# Fitting a helical minibinder to a loop-rich site on a DNA-binding protein

A binder for this site on a DNA-binding protein from Pseudomonadaceae has to solve two chemical problems at once. It must cover hydrophobic side chains displayed on loops, and it must accommodate the charged groups around them, several of which are arginines. All structures and binding effects described here were predicted by computer rather than measured in a laboratory.

Target sequence: MSLAAELEAALMKEGGPLISGDLLIRSLGYPSRHAFRKAVEQKTLPVEIFEIPRRRGKYALARDIARWLASLREQPNEEEGEGMT

Starting design, a 93-residue minibinder: MTEAEKKRELIQILREAARSDEAEYRRIAAERRARGLPNPERAQRALRAAYRGFRRFMRLSAGGDPSISRTEYISMYLNHWDAFNDFKRAVEQ

Folding the sequences together gives this model.
Amino acid sequence: MSLAAELEAALMKEGGPLISGDLLIRSLGYPSRHAFRKAVEQKTLPVEIFEIPRRRGKYALARDIARWLASLREQPNEEEGEGMT
Amino acid sequence: MTEAEKKRELIQILREAARSDEAEYRRIAAERRARGLPNPERAQRALRAAYRGFRRFMRLSAGGDPSISRTEYISMYLNHWDAFNDFKRAVEQ
Repeated sequence: MSLAAELEAALMKEGGPLISGDLLIRSLGYPSRHAFRKAVEQKTLPVEIFEIPRRRGKYALARDIARWLASLREQPNEEEGEGMT
Repeated sequence: MTEAEKKRELIQILREAARSDEAEYRRIAAERRARGLPNPERAQRALRAAYRGFRRFMRLSAGGDPSISRTEYISMYLNHWDAFNDFKRAVEQ
């Protein structure tokens, strides 16, 4: 199972396929809701964020977040786990 | 990716999640019945609503109807998801 698939599974377990609220903010690595809102205003978000009619808040696909997180750690598979000595 | 490819991926993601949700609440309900645990009316209503939402979503998403927008697919999925969470809350100890 790839790192992206593992991360997607973890996100889906906690929040389903559509991530919102505090989980969205934490999974994108923002230290606060204020920092997240600044990123929205500045259009610096690393994944597509969208709104849904008649629902509060912002959403992202768990798969998109997982793929982005995996891309930050992308390395050859032999380096997964412990770091090099 | 093209917009059509993104929409197809979204539909696939949501359909996979919906099937997993349906399997989960069916498993919970069956397990509770086998153990003789209470089946309160609120849980029964939520389960019926979850299944209705699941069937509606799966039927409408099966054909990839171009007149149904990404946001509409998401909204239909979330209506099912809300009912599923209502069921889980109703049986939560």

The binder made contact through helices 1 and 3. On helix 1, L10, I13, L14 and A17 lay against a surface formed by the target's P17, L18, L61 and R63, while E9 and E16 paired with target arginines. On helix 3, I74 and L78 met a hydrophobic patch comprising the target's L18, F50 and I52. The binder's R70 paired with the target's E48, and its N79 and D82 held the target's R55.

Each round made substitutions in the working design, the best one so far, and was judged against it.

## The hydrophobic patch and its rim

Round 1 introduced E9H and I74L, and the variant probably bound far worse than the starting design. E9 had formed salt bridges with the target's R63 and R67, whereas the mostly neutral histidine merely rested against R63. Leucine at 74 touched the same target residues as isoleucine. Lost charge pairing was a plausible cause, although the different branching of leucine could also have mattered.

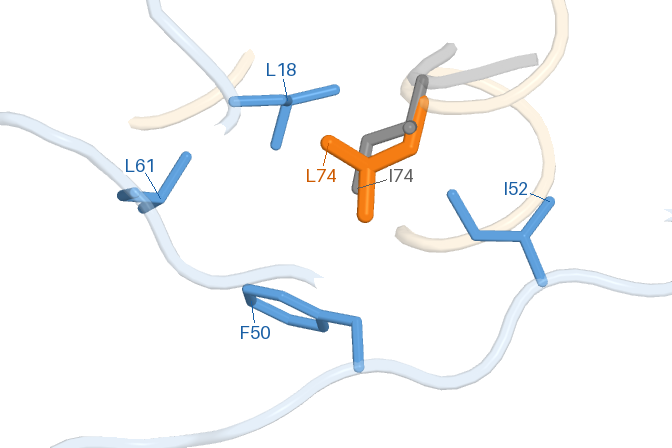
I74L beside the target's L18, F50, I52 and L61, with the old side chain gray, the new one orange and target residues blue, as in all close-ups. The close-ups each come from a single predicted structure, whose polar contacts are dashed; the description keeps to bonds found in a majority of the models.

In round 2, the predicted effect of Q12E and W81R was to leave binding about as it was. Position 12 had no lasting contact with the target in either form. W81 had lain over the target's G15 and G16, while arginine only grazed G16 and P17, suggesting that the large ring contributed little. The starting design was retained.

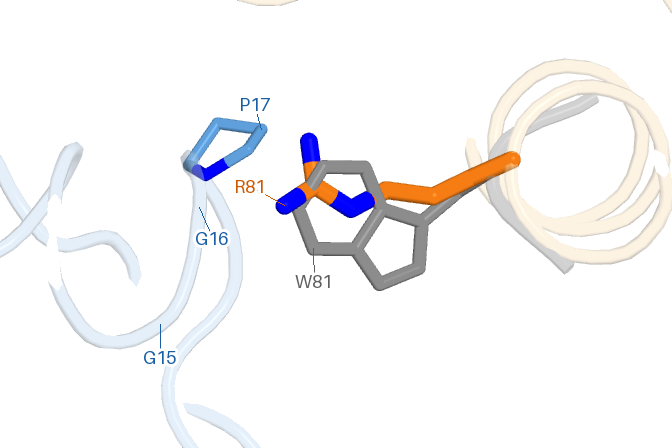
W81R near the target's G15, G16 and P17.

With L78F and D82G in place in round 3, the target was predicted to be engaged far less well. L78 had nestled against the target's L18 and R55, and D82 had formed a salt bridge with that arginine. The variant could not be placed reliably, so its contacts were unknown. Glycine removed the charge and tends to loosen helices, while phenylalanine may have been too bulky.

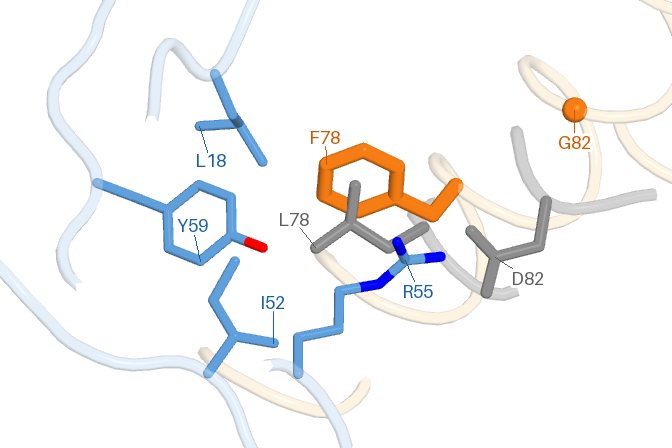
L78F and D82G with the target's L18, I52, R55 and Y59.

The Y77L and N79M variant of round 4 was modelled as a much weaker binder. Y77 had covered the target's P17 and L18, and N79 had hydrogen-bonded to its R55. Again no dependable binding position emerged. Leucine offers no flat ring to lay against a proline, and methionine is a poor hydrogen-bond acceptor, so either change could have been responsible.

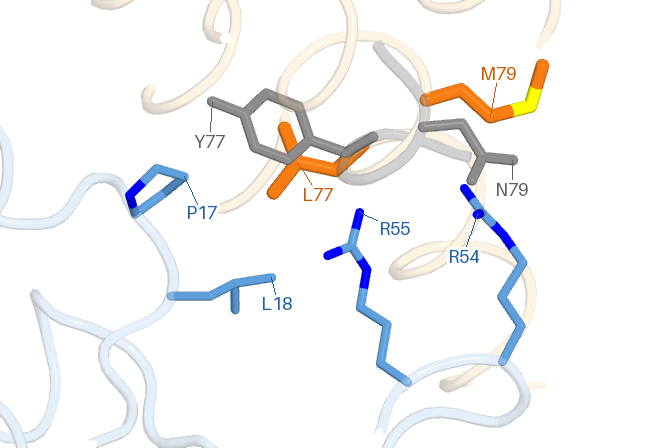
Y77L and N79M with the target's P17, L18, R54 and R55.

## Helix 1 and the start of helix 3

Round 5 tried L10P and I13V, under which predicted binding was severely impaired. Position 10 still touched the target's L61, and valine at 13 kept the contact with R63 while also reaching L61, so the contacts did not explain the decline. Proline lacks the backbone NH that a helix needs for hydrogen bonding, and it may have strained helix 1.

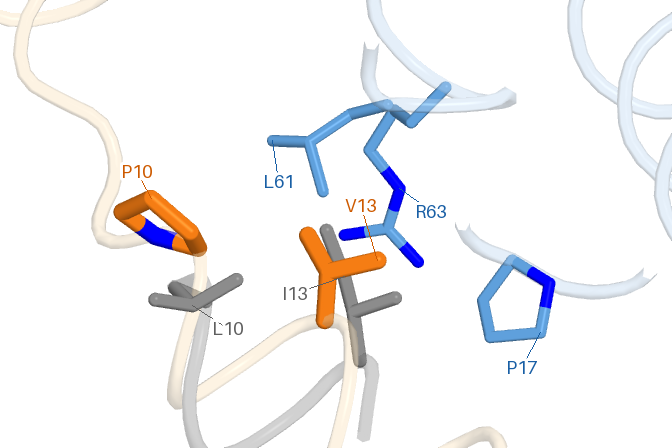
I13V and L10P beside the target's P17, L61 and R63.

Round 6 brought S67R and I74M, and the resulting complex was likely tighter than with the starting design. Position 67, in a binder loop, made no persistent contact before or after. Methionine met the target's L18, F50 and I52 just as isoleucine had. Nearby, the binder's R70 and T71 settled against the target's F50 and its E72 paired with the target's R54, although Y77 lost touch with the target's L18.

A flexible, unbranched methionine may have let helix 3 seat more closely, but its effect was not separated from that of S67R. Both substitutions entered the working design.

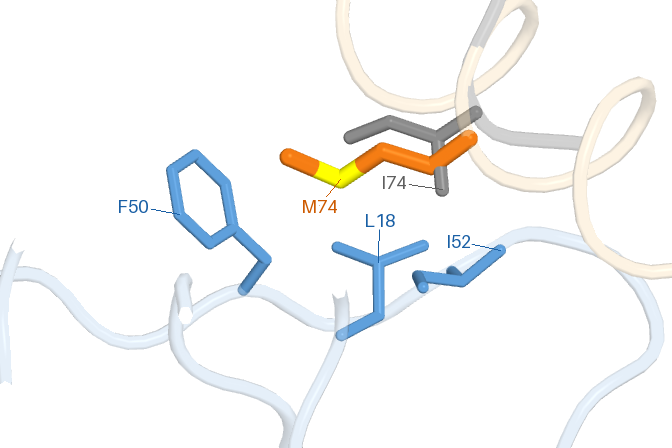
I74M against the target's L18, F50 and I52.

Round 7 paired T2S with W81R, and the variant probably bound about as well as the new working design. Position 2 stayed clear of the target. Arginine at 81 only brushed the target's G15, G16 and P17, and the binder's S75 lost a hydrogen bond to the backbone of the target's P53. The tryptophan again appeared dispensable, but neither substitution was kept.

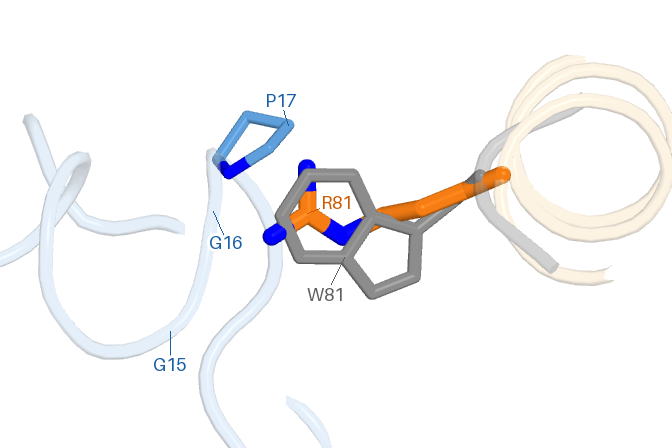
W81R alongside the target's G15, G16 and P17.

In round 8, E72M and M74F were computed to weaken binding greatly. Methionine at 72 gave up the salt bridge with the target's R54. Phenylalanine kept the hydrophobic partners of M74 and added the target's L61, yet contacts disappeared elsewhere: binder E9 with target R67, binder L14 with target L18, and binder R70 with target F50. The rigid ring may have propped the surfaces apart.

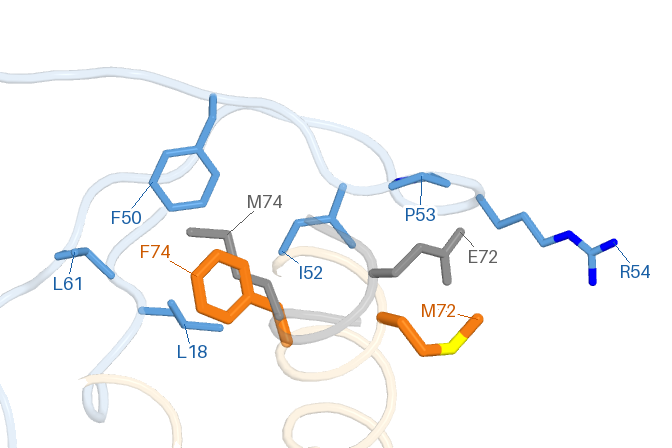
M74F and E72M with the target's L18, F50, I52, P53, R54 and L61.

With L14S and A17F in round 9, the target was expected to be engaged much more poorly. The binder's L14 had lain against the target's P17 and L18, with A17 also touching that proline. The variant had no reliable placement. Serine removed hydrophobic surface, and phenylalanine put a large ring where a methyl group had fitted, either of which could have spoiled the fit.

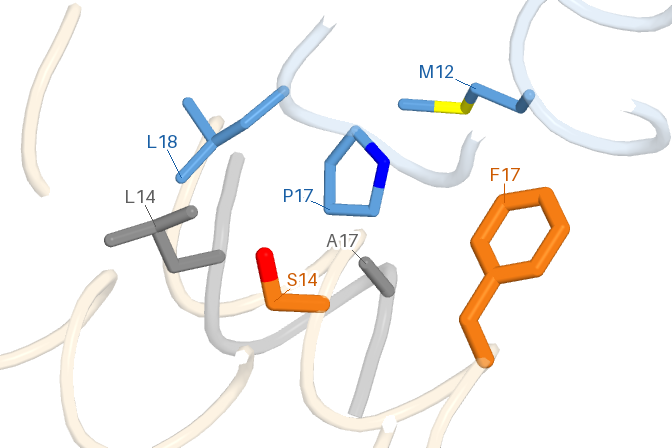
A17F and L14S near the target's M12, P17 and L18.

The E72K and M74F variant of round 10 was a weaker predicted binder than the working design. Lysine also abandoned the target's R54, phenylalanine again reached its L61, and the contacts lost elsewhere matched those of round 8. That repetition suggested the shared ring had shifted the fit, although both variants also lacked E72. The contacts did not clearly explain why lysine fared less badly than methionine.

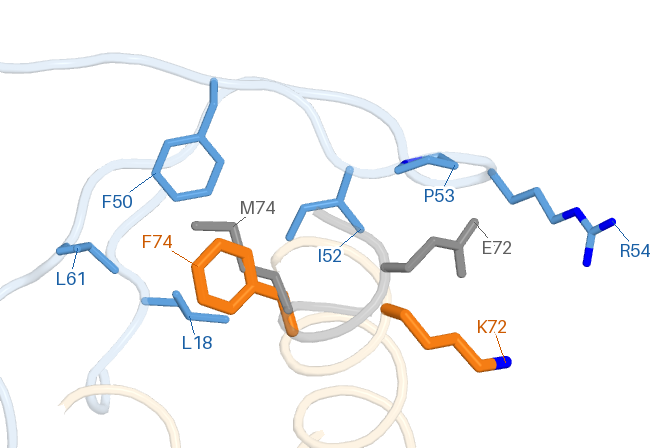
M74F and E72K with the target's L18, F50, I52, P53, R54 and L61.

## Outlying positions and the target's arginines

Under L60E and V91A in round 11, predicted binding was improved. Neither position, on helices 2 and 3 respectively, held a contact with the target before or after. The binder's M74 now reached the target's L61, while L14, T71 and E72 let go of the target's L18, P53 and R54 respectively.

The gain was presumably indirect, perhaps arising from altered helix packing or overall charge, and could not be assigned to either substitution. It also suggested that the E72 salt bridge was not essential. Both changes were carried forward.

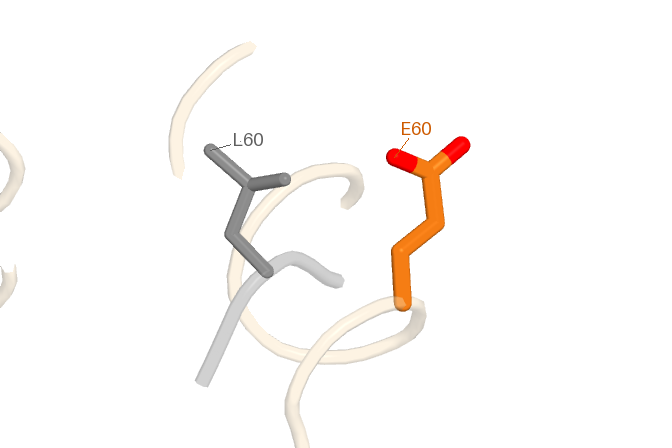
L60E, with the old binder laid onto the new pose and no target residue close enough to be drawn.

Round 12 combined I28E and N79D, giving a complex that was likely far looser than with the working design. Aspartate turned the hydrogen bond to the target's R55 into a salt bridge, but M74 slipped off the target's L61 and W81 off its G15. Position 28 remained away from the target, where a charge replacing a hydrophobic residue may have disturbed the binder's own fold. Alternatively, another acid beside D82 may have been unfavorable.

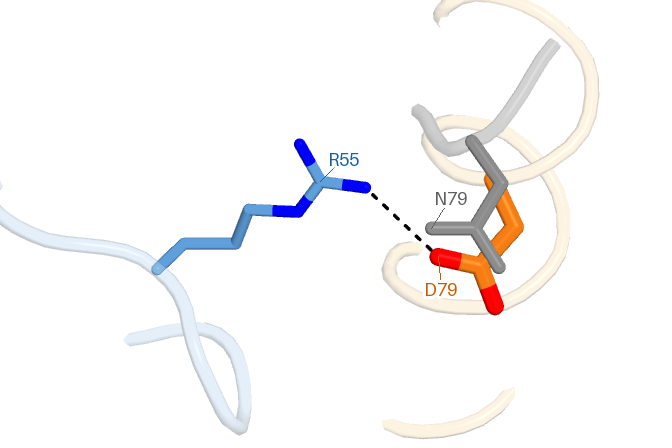
N79D beside the target's R55.

Round 13 made E9D and L14Q, and the variant probably bound far worse. It could not be positioned with confidence. Aspartate kept the charge that had paired with the target's R63 and R67 but shortened its reach, while glutamine put a polar amide where leucine had met the target's P17. As in round 9, a polar residue at 14 accompanied a large decline.

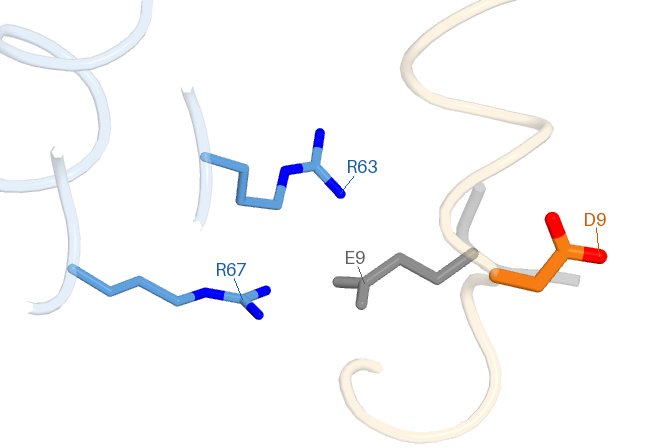
E9D with the target's R63 and R67, the variant laid onto the earlier design's pose.

The modelled effect of L78H and D82Y in round 14 was to weaken binding sharply. In the working design, L78 spanned the target's L18, I52, R55 and Y59. Histidine hydrogen-bonded to R55 and kept Y59 but left the aliphatic residues, and tyrosine at 82 leaned on R55 without pairing with its charge. The new hydrogen bond apparently could not replace hydrophobic cover and a salt bridge.

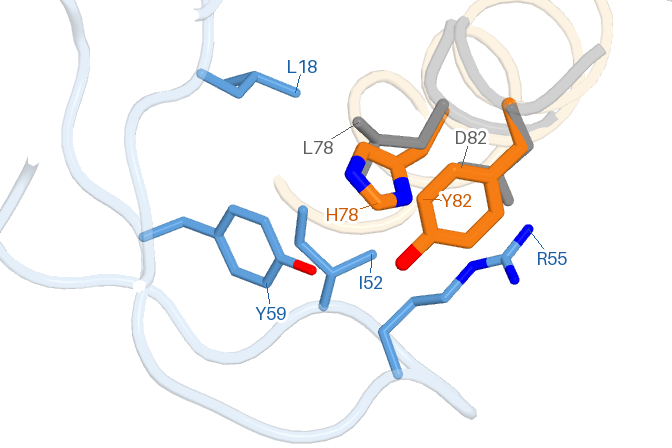
L78H and D82Y with the target's L18, I52, R55 and Y59.

With E9F and D82Q in round 15, the target was predicted to be held far less well. Phenylalanine lay against the target's R63, and glutamine scarcely reached its R55. The binder's S75 gained a backbone hydrogen bond with R55, but both substituted positions had lost their salt bridges. Neutralizing acids on both contact helices at once plausibly accounted for the decline.

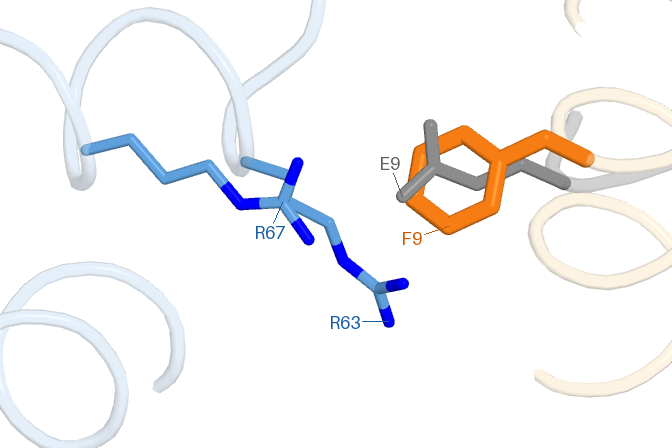
E9F near the target's R63 and R67.

## Side chains facing the target's loops

The A17P and L78A variant of round 16 was computed to be a much weaker binder. The new proline touched the target's M12 as well as its P17, but risked distorting helix 1. Alanine at 78 retained only the target's R55, through packing and a backbone hydrogen bond. The binder's R70 and T71 also left the target's F50, consistent with helix 3 shifting once the leucine was gone.

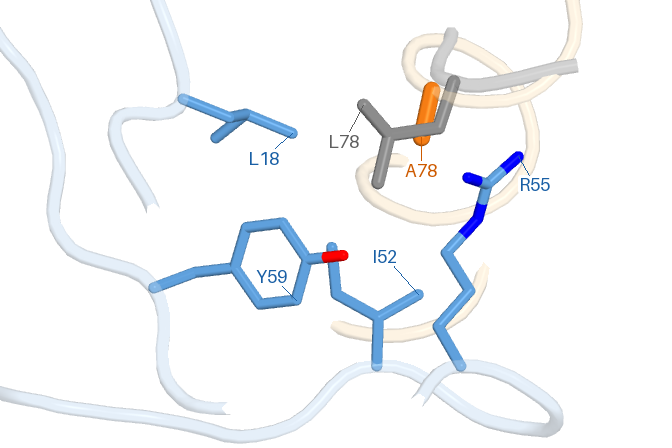
L78A with the target's L18, I52, R55 and Y59.

Under E9R and A17G in round 17, predicted binding was roughly preserved. Arginine at 9 came close to the like charge of the target's R67 but found a new salt bridge with its D64. Glycine barely reached the target's M12 and P17, while the binder's L14 regained the target's L18. Position 9 therefore did not have to be acidic, perhaps because a long charged side chain could find a partner of either sign. The working design stayed unchanged.

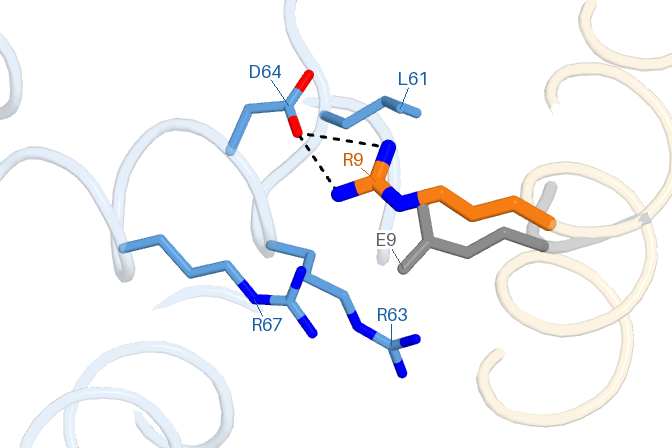
E9R among the target's L61, R63, D64 and R67.

Round 18 introduced I13D and S75W, and the complex was likely much looser. Aspartate replaced packing against the target's R63 with a salt bridge, but sat near the target's negatively charged E8. Tryptophan pressed on the target's I52 and R54, where serine had only skimmed I52 and R55. The binder's R70, T71 and M74 lost contacts with the target's F50 and L61, suggesting that the bulky ring, the repulsion or both had displaced it.

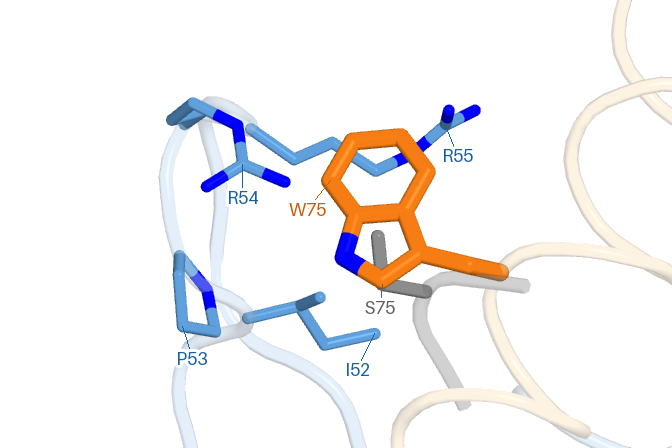
S75W beside the target's I52, P53, R54 and R55.

Round 19 tried L10F and L78T, and the variant probably bound far worse than the working design. No trustworthy placement was found. L10 had been only just touching the target's L61, and a ring there may have crowded its neighbors. Threonine, shorter and more polar than leucine, was poorly suited to spanning the target's L18, I52, R55 and Y59.

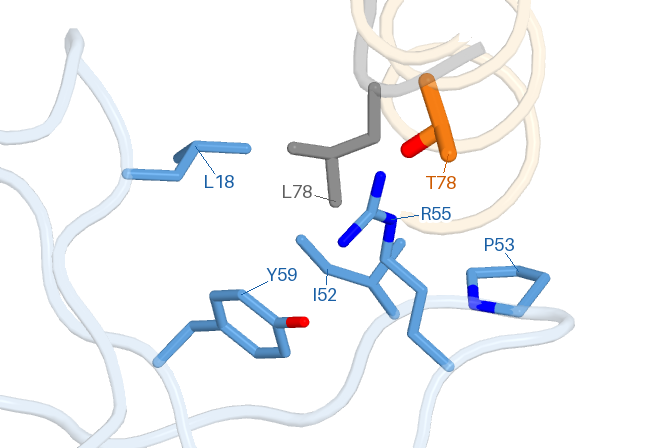
L78T with the target's L18, I52, P53, R55 and Y59.

## What this target wants from a binder

The best design overall came from round 11 and carried L60E, S67R, I74M and V91A. It was predicted to bind far better than the starting design, with a confidently modelled interface.

Final sequence: MTEAEKKRELIQILREAARSDEAEYRRIAAERRARGLPNPERAQRALRAAYRGFRRFMRESAGGDPRISRTEYMSMYLNHWDAFNDFKRAAEQ

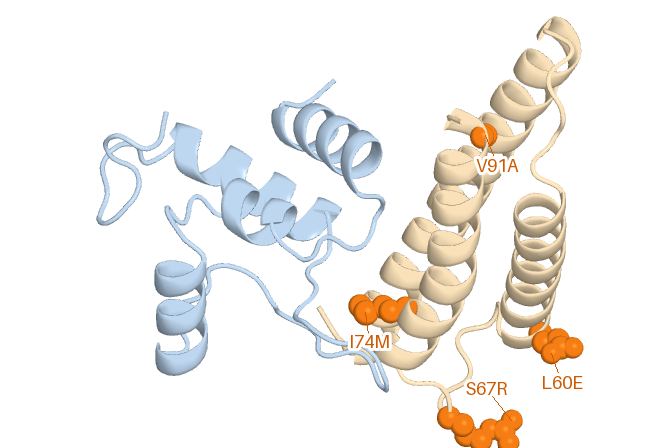
The whole final complex, with the target pale blue, the binder pale orange and side chains that differ from the start as orange spheres.

The predictions favored non-aromatic hydrophobic side chains at the center: methionine at binder position 74 against the target's L18, F50, I52 and L61, and leucine at 78 against its L18, I52, R55 and Y59. Every variant that replaced L78 fared much worse. Around the target's P17, they favored leucine at 14, a small residue at 17 and the tyrosine at 77, with isoleucine at 13 against the target's R63.

At the rim, the favored arrangement had the binder's N79 and D82 holding the target's R55, and its R70 pairing with the target's E48. Position 9 suited a long charged residue, either glutamate or, alongside A17G, arginine. Position 81 tolerated arginine in place of tryptophan.

The predictions argued against prolines in helix 1, polar residues at 14 or 78, large rings at 74 or 75, and loss of the acid at 82. Because substitutions came in pairs, these preferences remained inferences, and an added contact or salt bridge was no guarantee of tighter predicted binding.